# Fitting a helical minibinder to an ascorbate-specific EIIA protein

How can a small helical protein cover an oily patch while also satisfying the polar and charged groups around it? That is the problem posed by this site on the ascorbate-specific PTS system EIIA component from Oscillospiraceae. All structures and binding effects described here are predicted by computer, and none is measured in a laboratory.

Target sequence: MISHLLHPQQIQLGAEADDWQQAAKLAGELLVRCGGVHQRYADAIVQTVQTEGAYMVLTKGFVLLHARPEYGVNRECAGVITLKNPVNFGAGDKDPVDVAVVFASPDQDGHVRFVQQIAELLMKDCFLNELRACSSPDELIAIVKKFEEQ

Starting 94-residue minibinder: MSEELEEILEVLEEEDEEGEDERLRRLLREFRGGGGRAEQIIVNIFIILAKYLLEYEGLDLSDPEDRRRFRRKARRILRSFLEQAEEERRRRRQ

Predicted complex (target, then binder):
């Protein structure tokens, strides 16, 4: 359950970023600050977006930020950022992006599981709009849990 | 569509000794034709996982053995997503 990986300090609502690079850096910092990843992992996220950013935008307005675990993952962890001003990630009609989920898993099975869980949430009507409308990290966590139980 | 994405899709669509899951062929065909929101999400997520698998295992798609290994693993993962999505759709209708 993605909601079990989320804590309020791993959520930043209405964040300000001038471009995708700043947004990706903000997202990686959430995982560094919680102790889930090494700085090398956070740096690798930016590099991954440079080469694969279009594929990381999974649906209009939403990007899933990640890198390979060998860059330094201490434990499974996740974070969420909503952006005050949406930014382009190079994904054409799916740009601009205003919701980012960042995650790390120390192994392939956890990586696959997280991606499957986020896909299930994204296919549910209103999920992203409820994230965009929430006013606190605790509310965001409750929203994720609600949609996971449907 | 980038050249890397097209190569991954071509490998997944190749005929092999084990035959093909018709649901997988239908999904990929729908994705190439634009597809609906759910199909686009599923395939984009799968592409993320396919690229991750290639990099994690260091597979070279020009090597026939690596190409077969990638195809088998990637199809297995994609079938798992399709089964989960179908179960979810069935549950919602009840």
């Amino acid at each position: 359950m993605i909601s079990h990986l989320l804590h309020p300090q791993q959520i930043q609502l209405g964040a300000e970023a001038d471009d995708w690079q700043q947004a990706a850096k903000l997202a990686g910092e959430l995982l560094v600050r919680c102790g889930g990843v090494h700085q090398r992992y956070a740096d690798a996220i930016v590099q991954t977006v440079q080469t694969e950013g279009a594929y990381m935008v999974l649906t209009k307005g939403f990007v899933l930020l990640h890198a390979r675990p060998e860059y330094g993952v201490n434990r499974e962890c996740a974070g969420v950022i909503t952006l005050k001003n949406p930014v382009n990630f190079g994904a054409g009609d799916k740009d601009p992006v205003d919701v980012a989920v960042v995650f790390a898993s120390p192994d392939q099975d956890g990586h696959v599981r997280f991606v499957q869980q986020i896909a299930e949430l994204l296919m549910k009507d209103c999920f992203l709009n409820e994230l965009r409308a929430c006013s606190s990290p605790d509310e965001l966590i409750a929203i994720v849990k609600k949609f996971e139980e449907q | 569509m980038s050249e890397e994405l097209e190569e991954i899709l071509e490998v997944l669509e190749e005929e092999d000794e084990e035959g093909e899951d018709e649901r997988l062929r239908r999904l990929l065909r729908e994705f190439r034709g634009g597809g609906g929101r759910a199909e686009q999400i599923i395939v984009n997520i799968f592409i993320i996982l396919a690229k991750y698998l290639l990099e994690y295992e260091g597979l070279d798609l020009s090597d026939p053995e690596d190409r077969r290994r990638f195809r088998r693993k990637a199809r297995r993962i994609l079938r798992s997503f399709l089964e989960q999505a179908e179960e979810e759709r069935r549950r919602r209708r009840q």

Each variant is made from the best design so far and compared with it. Mutations always belong to the binder and carry forward only where stated.

## The binder's third helix and target Leu58

Problem: Binder Asn44 rests against target Leu58, while Glu88, on the binder's fourth helix, grazes target Lys124 and Gln150. What is your verdict on N44S with E88Q: a help, a hindrance, or neither?

Solution: Neither, really, in the prediction. Ser44 still meets target Leu58, and Gln88 only brushes target Glu120, which suggests that little is gained or surrendered.

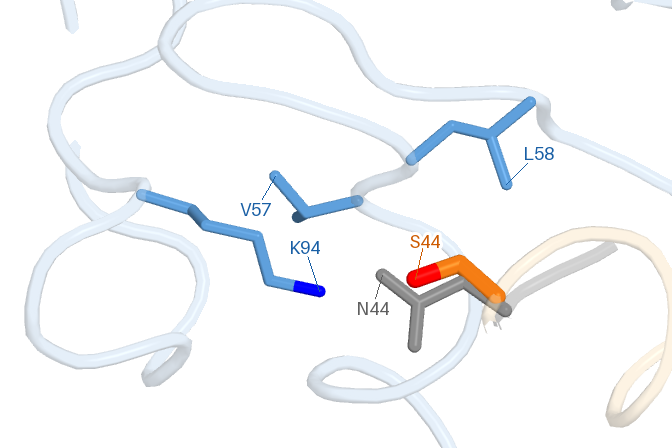
N44S near target Val57, Leu58 and Lys94, with the old side chain gray, the new one orange and target residues blue. Dashes in these pictures mark polar contacts in a single prediction; only those that persist from model to model count as bonds in the text.

Problem: N44F puts an aromatic ring in place of the amide beside target Leu58. Is this variant a stronger binder than the best design so far?

Solution: No, it is predicted to be weaker. No reliable bound arrangement emerges, so there are no contacts to explain the loss.

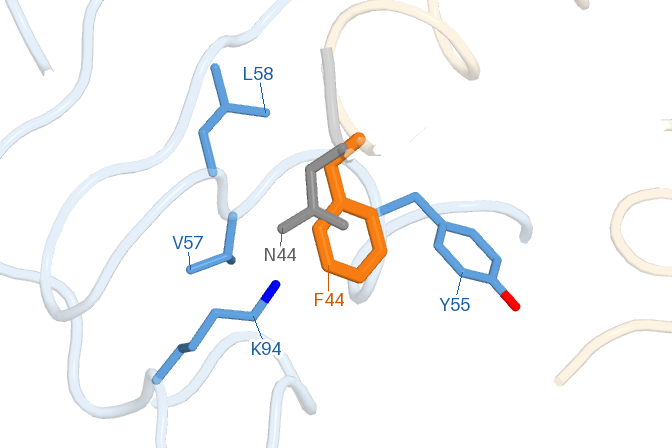
N44F near target Tyr55, Val57, Leu58 and Lys94.

Problem: Binder Ile41 nestles among target Thr59, Ala119, Leu122 and Met123, and binder Asn44 touches target Leu58. True or false: I41Y with N44W changes binding very little.

Solution: False; predicted binding deteriorates. The binder's placement is uncertain, and neither mutation can be blamed individually.

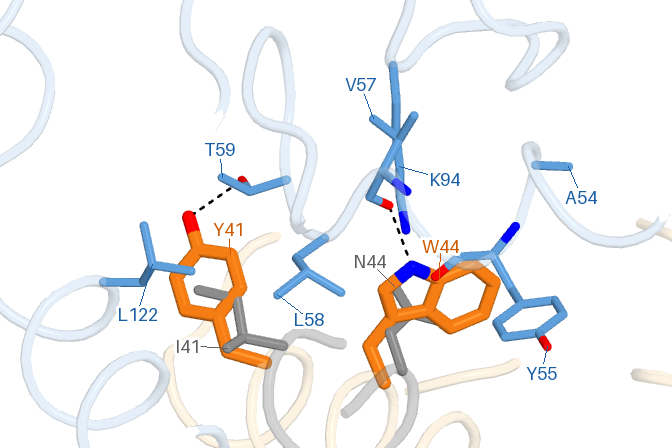
I41Y and N44W near target Tyr55, Leu58, Thr59 and Leu122.

Problem: N44L makes the binder's contact with target Leu58 nonpolar, and R91T replaces an arginine that skims target Lys124 and Gln150. Choose one label: beneficial, detrimental, or neutral.

Solution: Neutral, as computed. Leu44 reaches target Tyr55 as well as Leu58, but binder Ile47 loses the former and Ile48 loses both. The gains and losses may cancel.

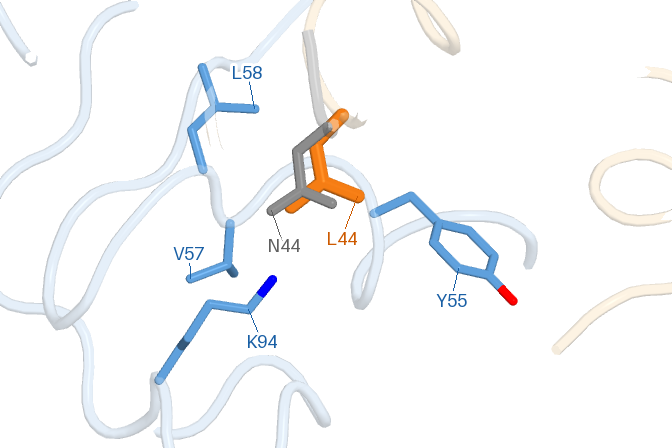
N44L near target Tyr55, Val57, Leu58 and Lys94.

## Around target Ala119 and Met123

Problem: Binder Ile45 sits mid-interface against target Leu58, Val115 and Ala119. Is I45A a help, a hindrance, or neither?

Solution: A help, and a large one by prediction, so I45A carries forward. Ala45 only grazes those three residues, while binder Leu49 gains contact with target His111. Isoleucine probably overfills this spot, whereas a methyl group lets the helix settle against the target.

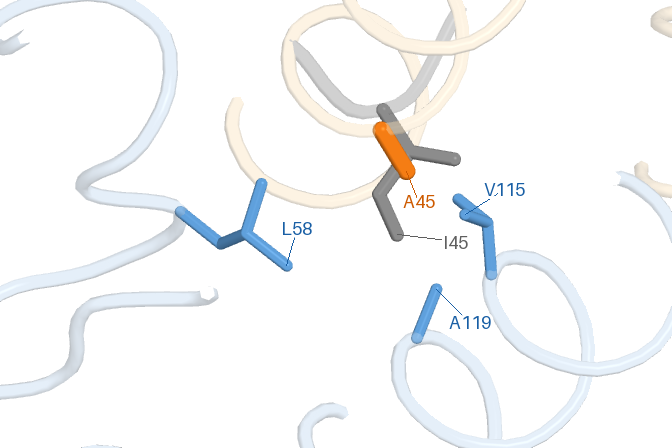
I45A near target Leu58, Val115 and Ala119.

Problem: Leu5, on the binder's first helix, leans on target Tyr55, and Ala85, on its fourth, scarcely reaches target Met123. Does L5E with A85L make a stronger binder?

Solution: Yes, stronger in the prediction, and both mutations are kept. Glu5 only brushes target Glu52 and Tyr55, Leu85 lies against target Met123, and binder Gln84 gains a hydrogen bond to the backbone of target Gln116. Covering the oily methionine is a plausible benefit, though neither mutation is tested alone.

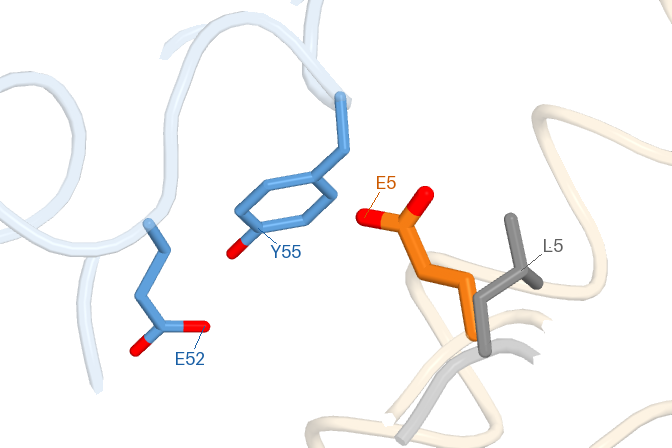
L5E near target Glu52 and Tyr55.

Problem: Binder Ile42 also touches target Met123. True or false: compared with the best design so far, I42Y changes binding very little.

Solution: False; modelled binding deteriorates. Tyr42 touches target Ala119 and Met123, but binder Phe81 loses that alanine and binder Gln84 loses its bond to target Gln116. The larger ring may push the fourth helix aside.

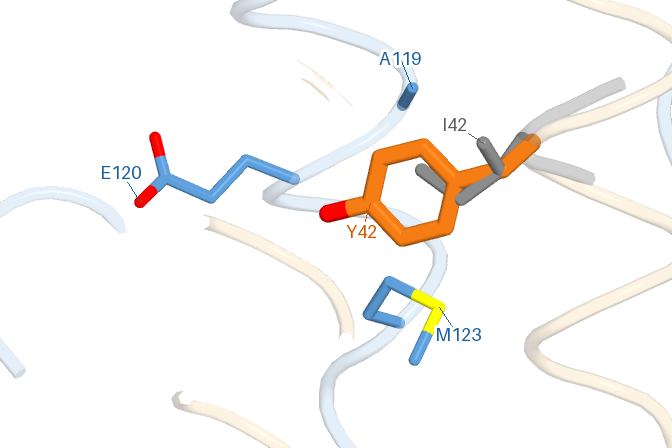
I42Y near target Ala119, Glu120 and Met123.

Problem: Binder Ala45 makes only glancing contact with target Leu58, Val115 and Ala119. Which label fits A45V: beneficial, detrimental, or neutral?

Solution: Detrimental, with a large predicted loss. Val45 presses against all three, yet binder Leu49 loses target His111, and binder Ser80 and Gln84 lose their hydrogen bonds to target Gln116. Like isoleucine, valine branches close to the backbone and seems to prop the surfaces apart.

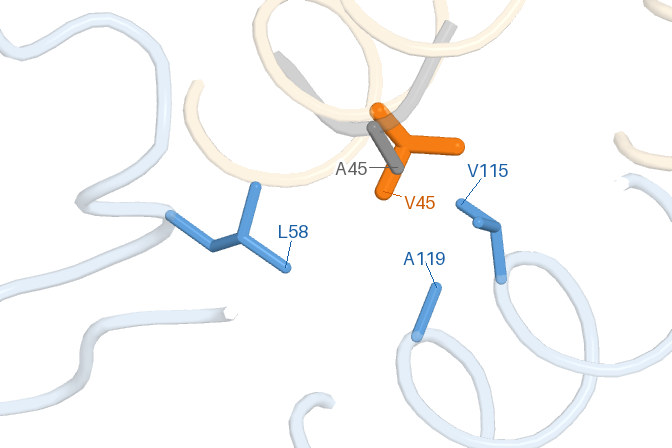
A45V near target Leu58, Val115 and Ala119.

## Around target Glu52, Gln108 and Val112

Problem: Binder Glu4 lies near the like-charged target Glu52, and binder Glu57 just reaches target Gln108. What is your verdict on E4K with E57Q: a help, a hindrance, or neither?

Solution: Neither, as computed. Lys4 finds no lasting partner, and Gln57 still only skims target Gln108. Any repulsion relieved is probably small, since water screens exposed charges.

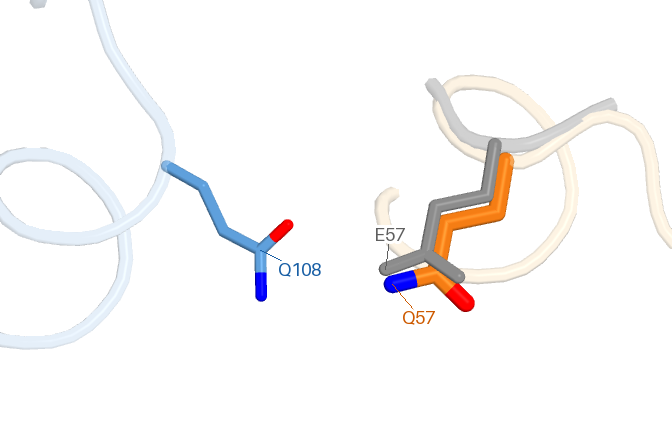
E57Q near target Gln108.

Problem: Binder Tyr52 lies against target Pro69, Gln108 and His111 and hydrogen bonds to that glutamine's backbone. Is the Y52W variant a stronger binder?

Solution: No, it is predicted to be equivalent. Trp52 keeps the same neighbours and bonds to target His111 instead. Either aromatic ring apparently supplies both a broad face and a usable hydrogen bond donor.

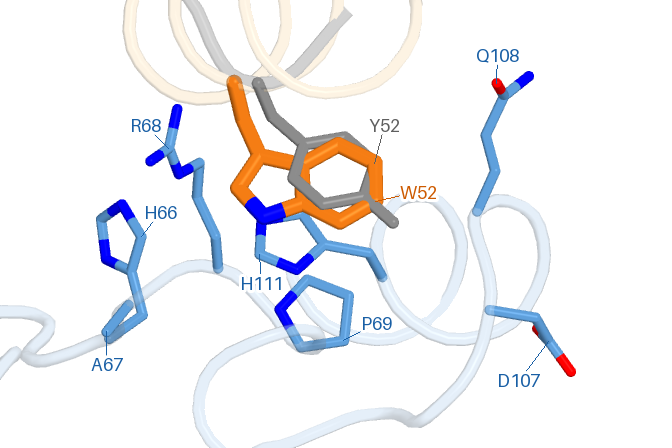
Y52W near target Pro69, Gln108 and His111.

Problem: Binder Leu49 contacts target His111, Val112 and Val115, while binder Gln84 bonds to the backbone of target Gln116. True or false: L49P with Q84S changes binding very little.

Solution: False; predicted binding improves, and both mutations carry forward. Pro49 retains the two valines, and Ser84 hydrogen bonds to target Gln116 and Glu120. Binder Ile48 and Ile77 gain target Val115 and Val112 respectively, though some other contacts go. Proline usually strains a helix, but the two smaller residues may allow a closer fit here. Their contributions cannot be separated.

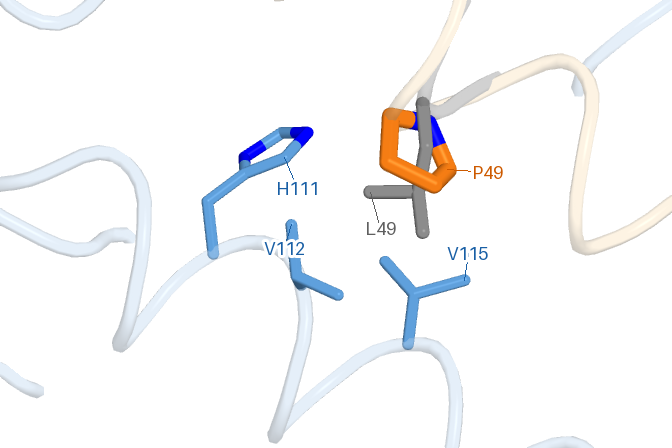
L49P near target His111, Val112 and Val115.

Problem: Binder Lys51 forms a salt bridge with target Glu52 and lies along target Tyr55. Choose one label for K51I: beneficial, detrimental, or neutral.

Solution: Neutral, in the prediction. Ile51 gives up the salt bridge but keeps target Tyr55, and binder Phe81 gains target Val112. The charge pair may be worth little, or nonpolar contact may compensate for it.

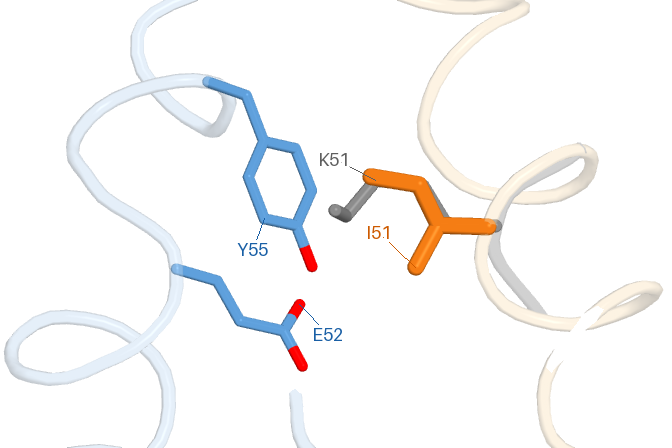
K51I near target Glu52 and Tyr55.

## From target Gln116 to Lys124 and across to Leu58

Problem: Binder Tyr56 grazes target Gln108, and binder Phe81 covers target Val115 and Gln116. Is Y56S with F81E a help, a hindrance, or neither?

Solution: A hindrance, with far weaker predicted binding. Ser56 still grazes target Gln108, while Glu81 keeps only target Gln116. Binder Ser80 and Ser84 each lose a hydrogen bond to Gln116, and binder Glu88 leaves target Met123. Putting a charge beside the target's valine is a likely cause, although Y56S may contribute.

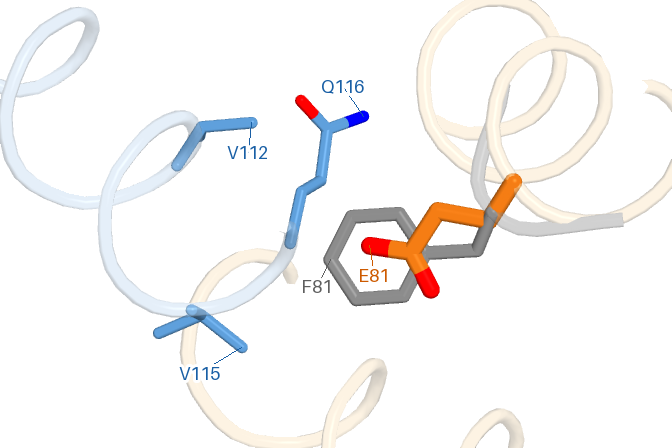
F81E near target Val112, Val115 and Gln116.

Problem: Binder Ala38, early in the third helix, touches target Met123. Is the A38L variant a stronger binder than the best design so far?

Solution: No, equivalent as modelled. Leu38 touches the same methionine, whose backbone gains a hydrogen bond from binder Arg37. Several binder side chains already surround it, so extra bulk may bury little more.

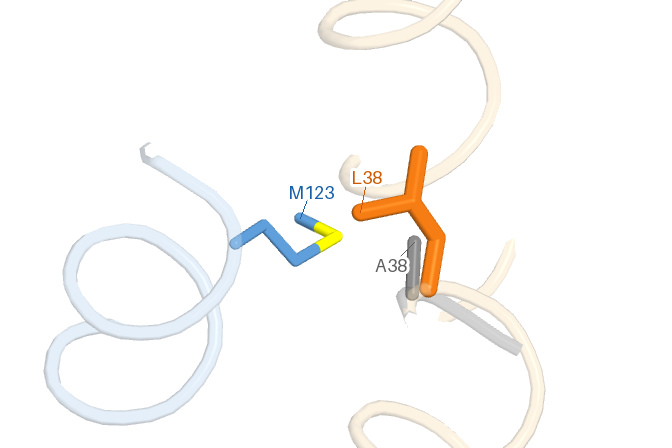
A38L near target Met123.

Problem: Binder Ile41 contacts target Thr59, Ala119, Leu122 and Met123. Binder Arg91 bonds to the backbone of target Gln150 and lies near the positive target Lys124. True or false: I41V with R91F changes binding very little.

Solution: True, by prediction. Val41 keeps the same partners, Phe91 only brushes target Gln150, and binder Glu88 gains a salt bridge with target Lys124. Valine seems sufficient, and the polar changes may offset each other.

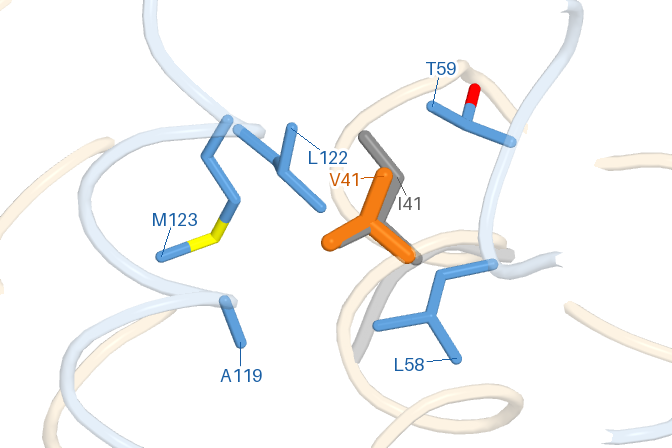
I41V near target Thr59, Ala119, Leu122 and Met123.

Problem: Binder Arg37 hydrogen bonds to the backbone of target Leu122. Which label fits R37F: beneficial, detrimental, or neutral?

Solution: Neutral, as computed. Phe37 cannot make that bond but settles against target Met123, apparently an even trade of polar for nonpolar contact.

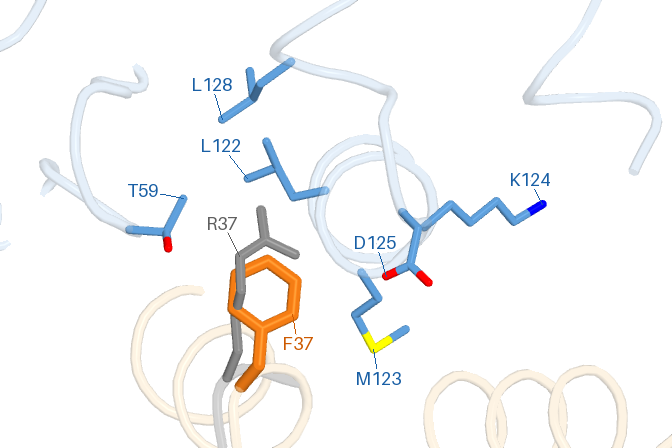
R37F near target Leu122, Met123 and Asp125.

Problem: In the best design so far, binder Asn44 both touches target Leu58 and bonds to its backbone. What is your verdict on N44W alone: a help, a hindrance, or neither?

Solution: Neither, really, in the prediction. Trp44 loses the bond but spans target Tyr55 and Leu58, which may compensate. Aromatic residues here fare worse in variants of the starting design, so tolerance for a ring probably depends on the rest of the interface.

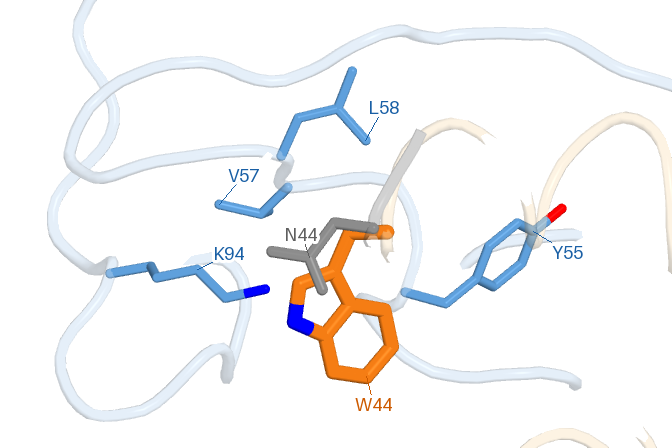
N44W near target Tyr55, Val57, Leu58 and Lys94.

Problem: F81S removes the binder ring that lies over target Val115 and Gln116. Is this variant a stronger binder?

Solution: No, it is predicted to be far weaker. Ser81 and the backbone of binder Ile77 form hydrogen bonds to target Gln116, but binder Ser80 and Ser84 each lose one, and position 81 no longer reaches target Val115. As the variant containing F81E also suggests, polar contacts seem unable to replace the ring that seats the fourth helix.

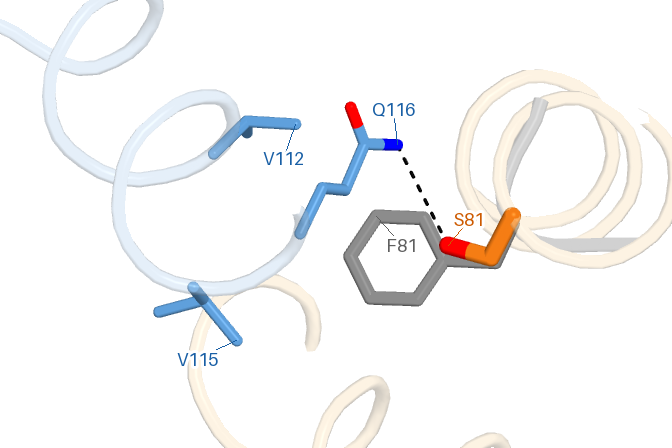
F81S near target Val112, Val115 and Gln116.

## The whole interface

The best design overall carries L5E, I45A, L49P, Q84S and A85L. Its predicted binding is far better than that of the start, and its interface is modelled with confidence.

Final sequence: MSEEEEEILEVLEEEDEEGEDERLRRLLREFRGGGGRAEQIIVNAFIIPAKYLLEYEGLDLSDPEDRRRFRRKARRILRSFLESLEEERRRRRQ

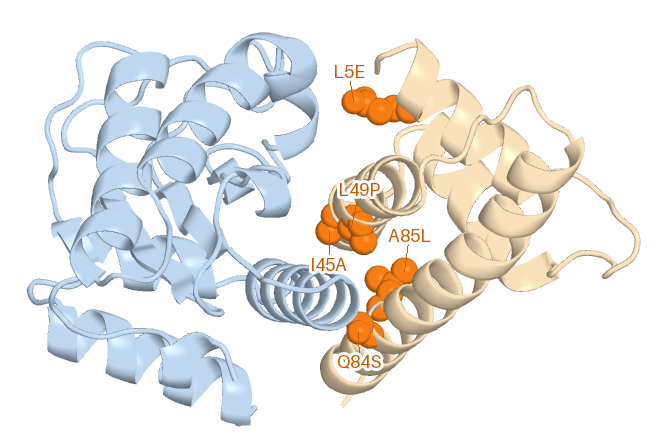
The final complex, with the target pale blue, the binder pale orange and side chains that differ from the start as orange spheres.

What does this target want from a binder? The predictions most clearly favor a very small side chain at binder position 45, facing target Leu58, Val115 and Ala119, and a large nonpolar one at position 81, where phenylalanine covers target Val115 and Gln116.

Around that centre, they favor aliphatic residues at binder positions 41 and 42 against target Met123, and accept either tyrosine or tryptophan at 52. Binder Leu85 on that methionine, Pro49 on the target's valines and Ser84 bonding to target Gln116 and Glu120 all belong to improved variants, though each arrives with a second mutation. Binder positions 37, 38 and 51 tolerate the substitutions tried, and adjusting charges at the rim brings no predicted gain.

The predictions argue against branched residues at binder position 45, tyrosine at 42, and small polar or acidic residues at 81, and they call for caution with aromatic rings at 44. A side chain that adds contacts of its own can cost its neighbours more, so they favor residues that let both helices lie against the target together.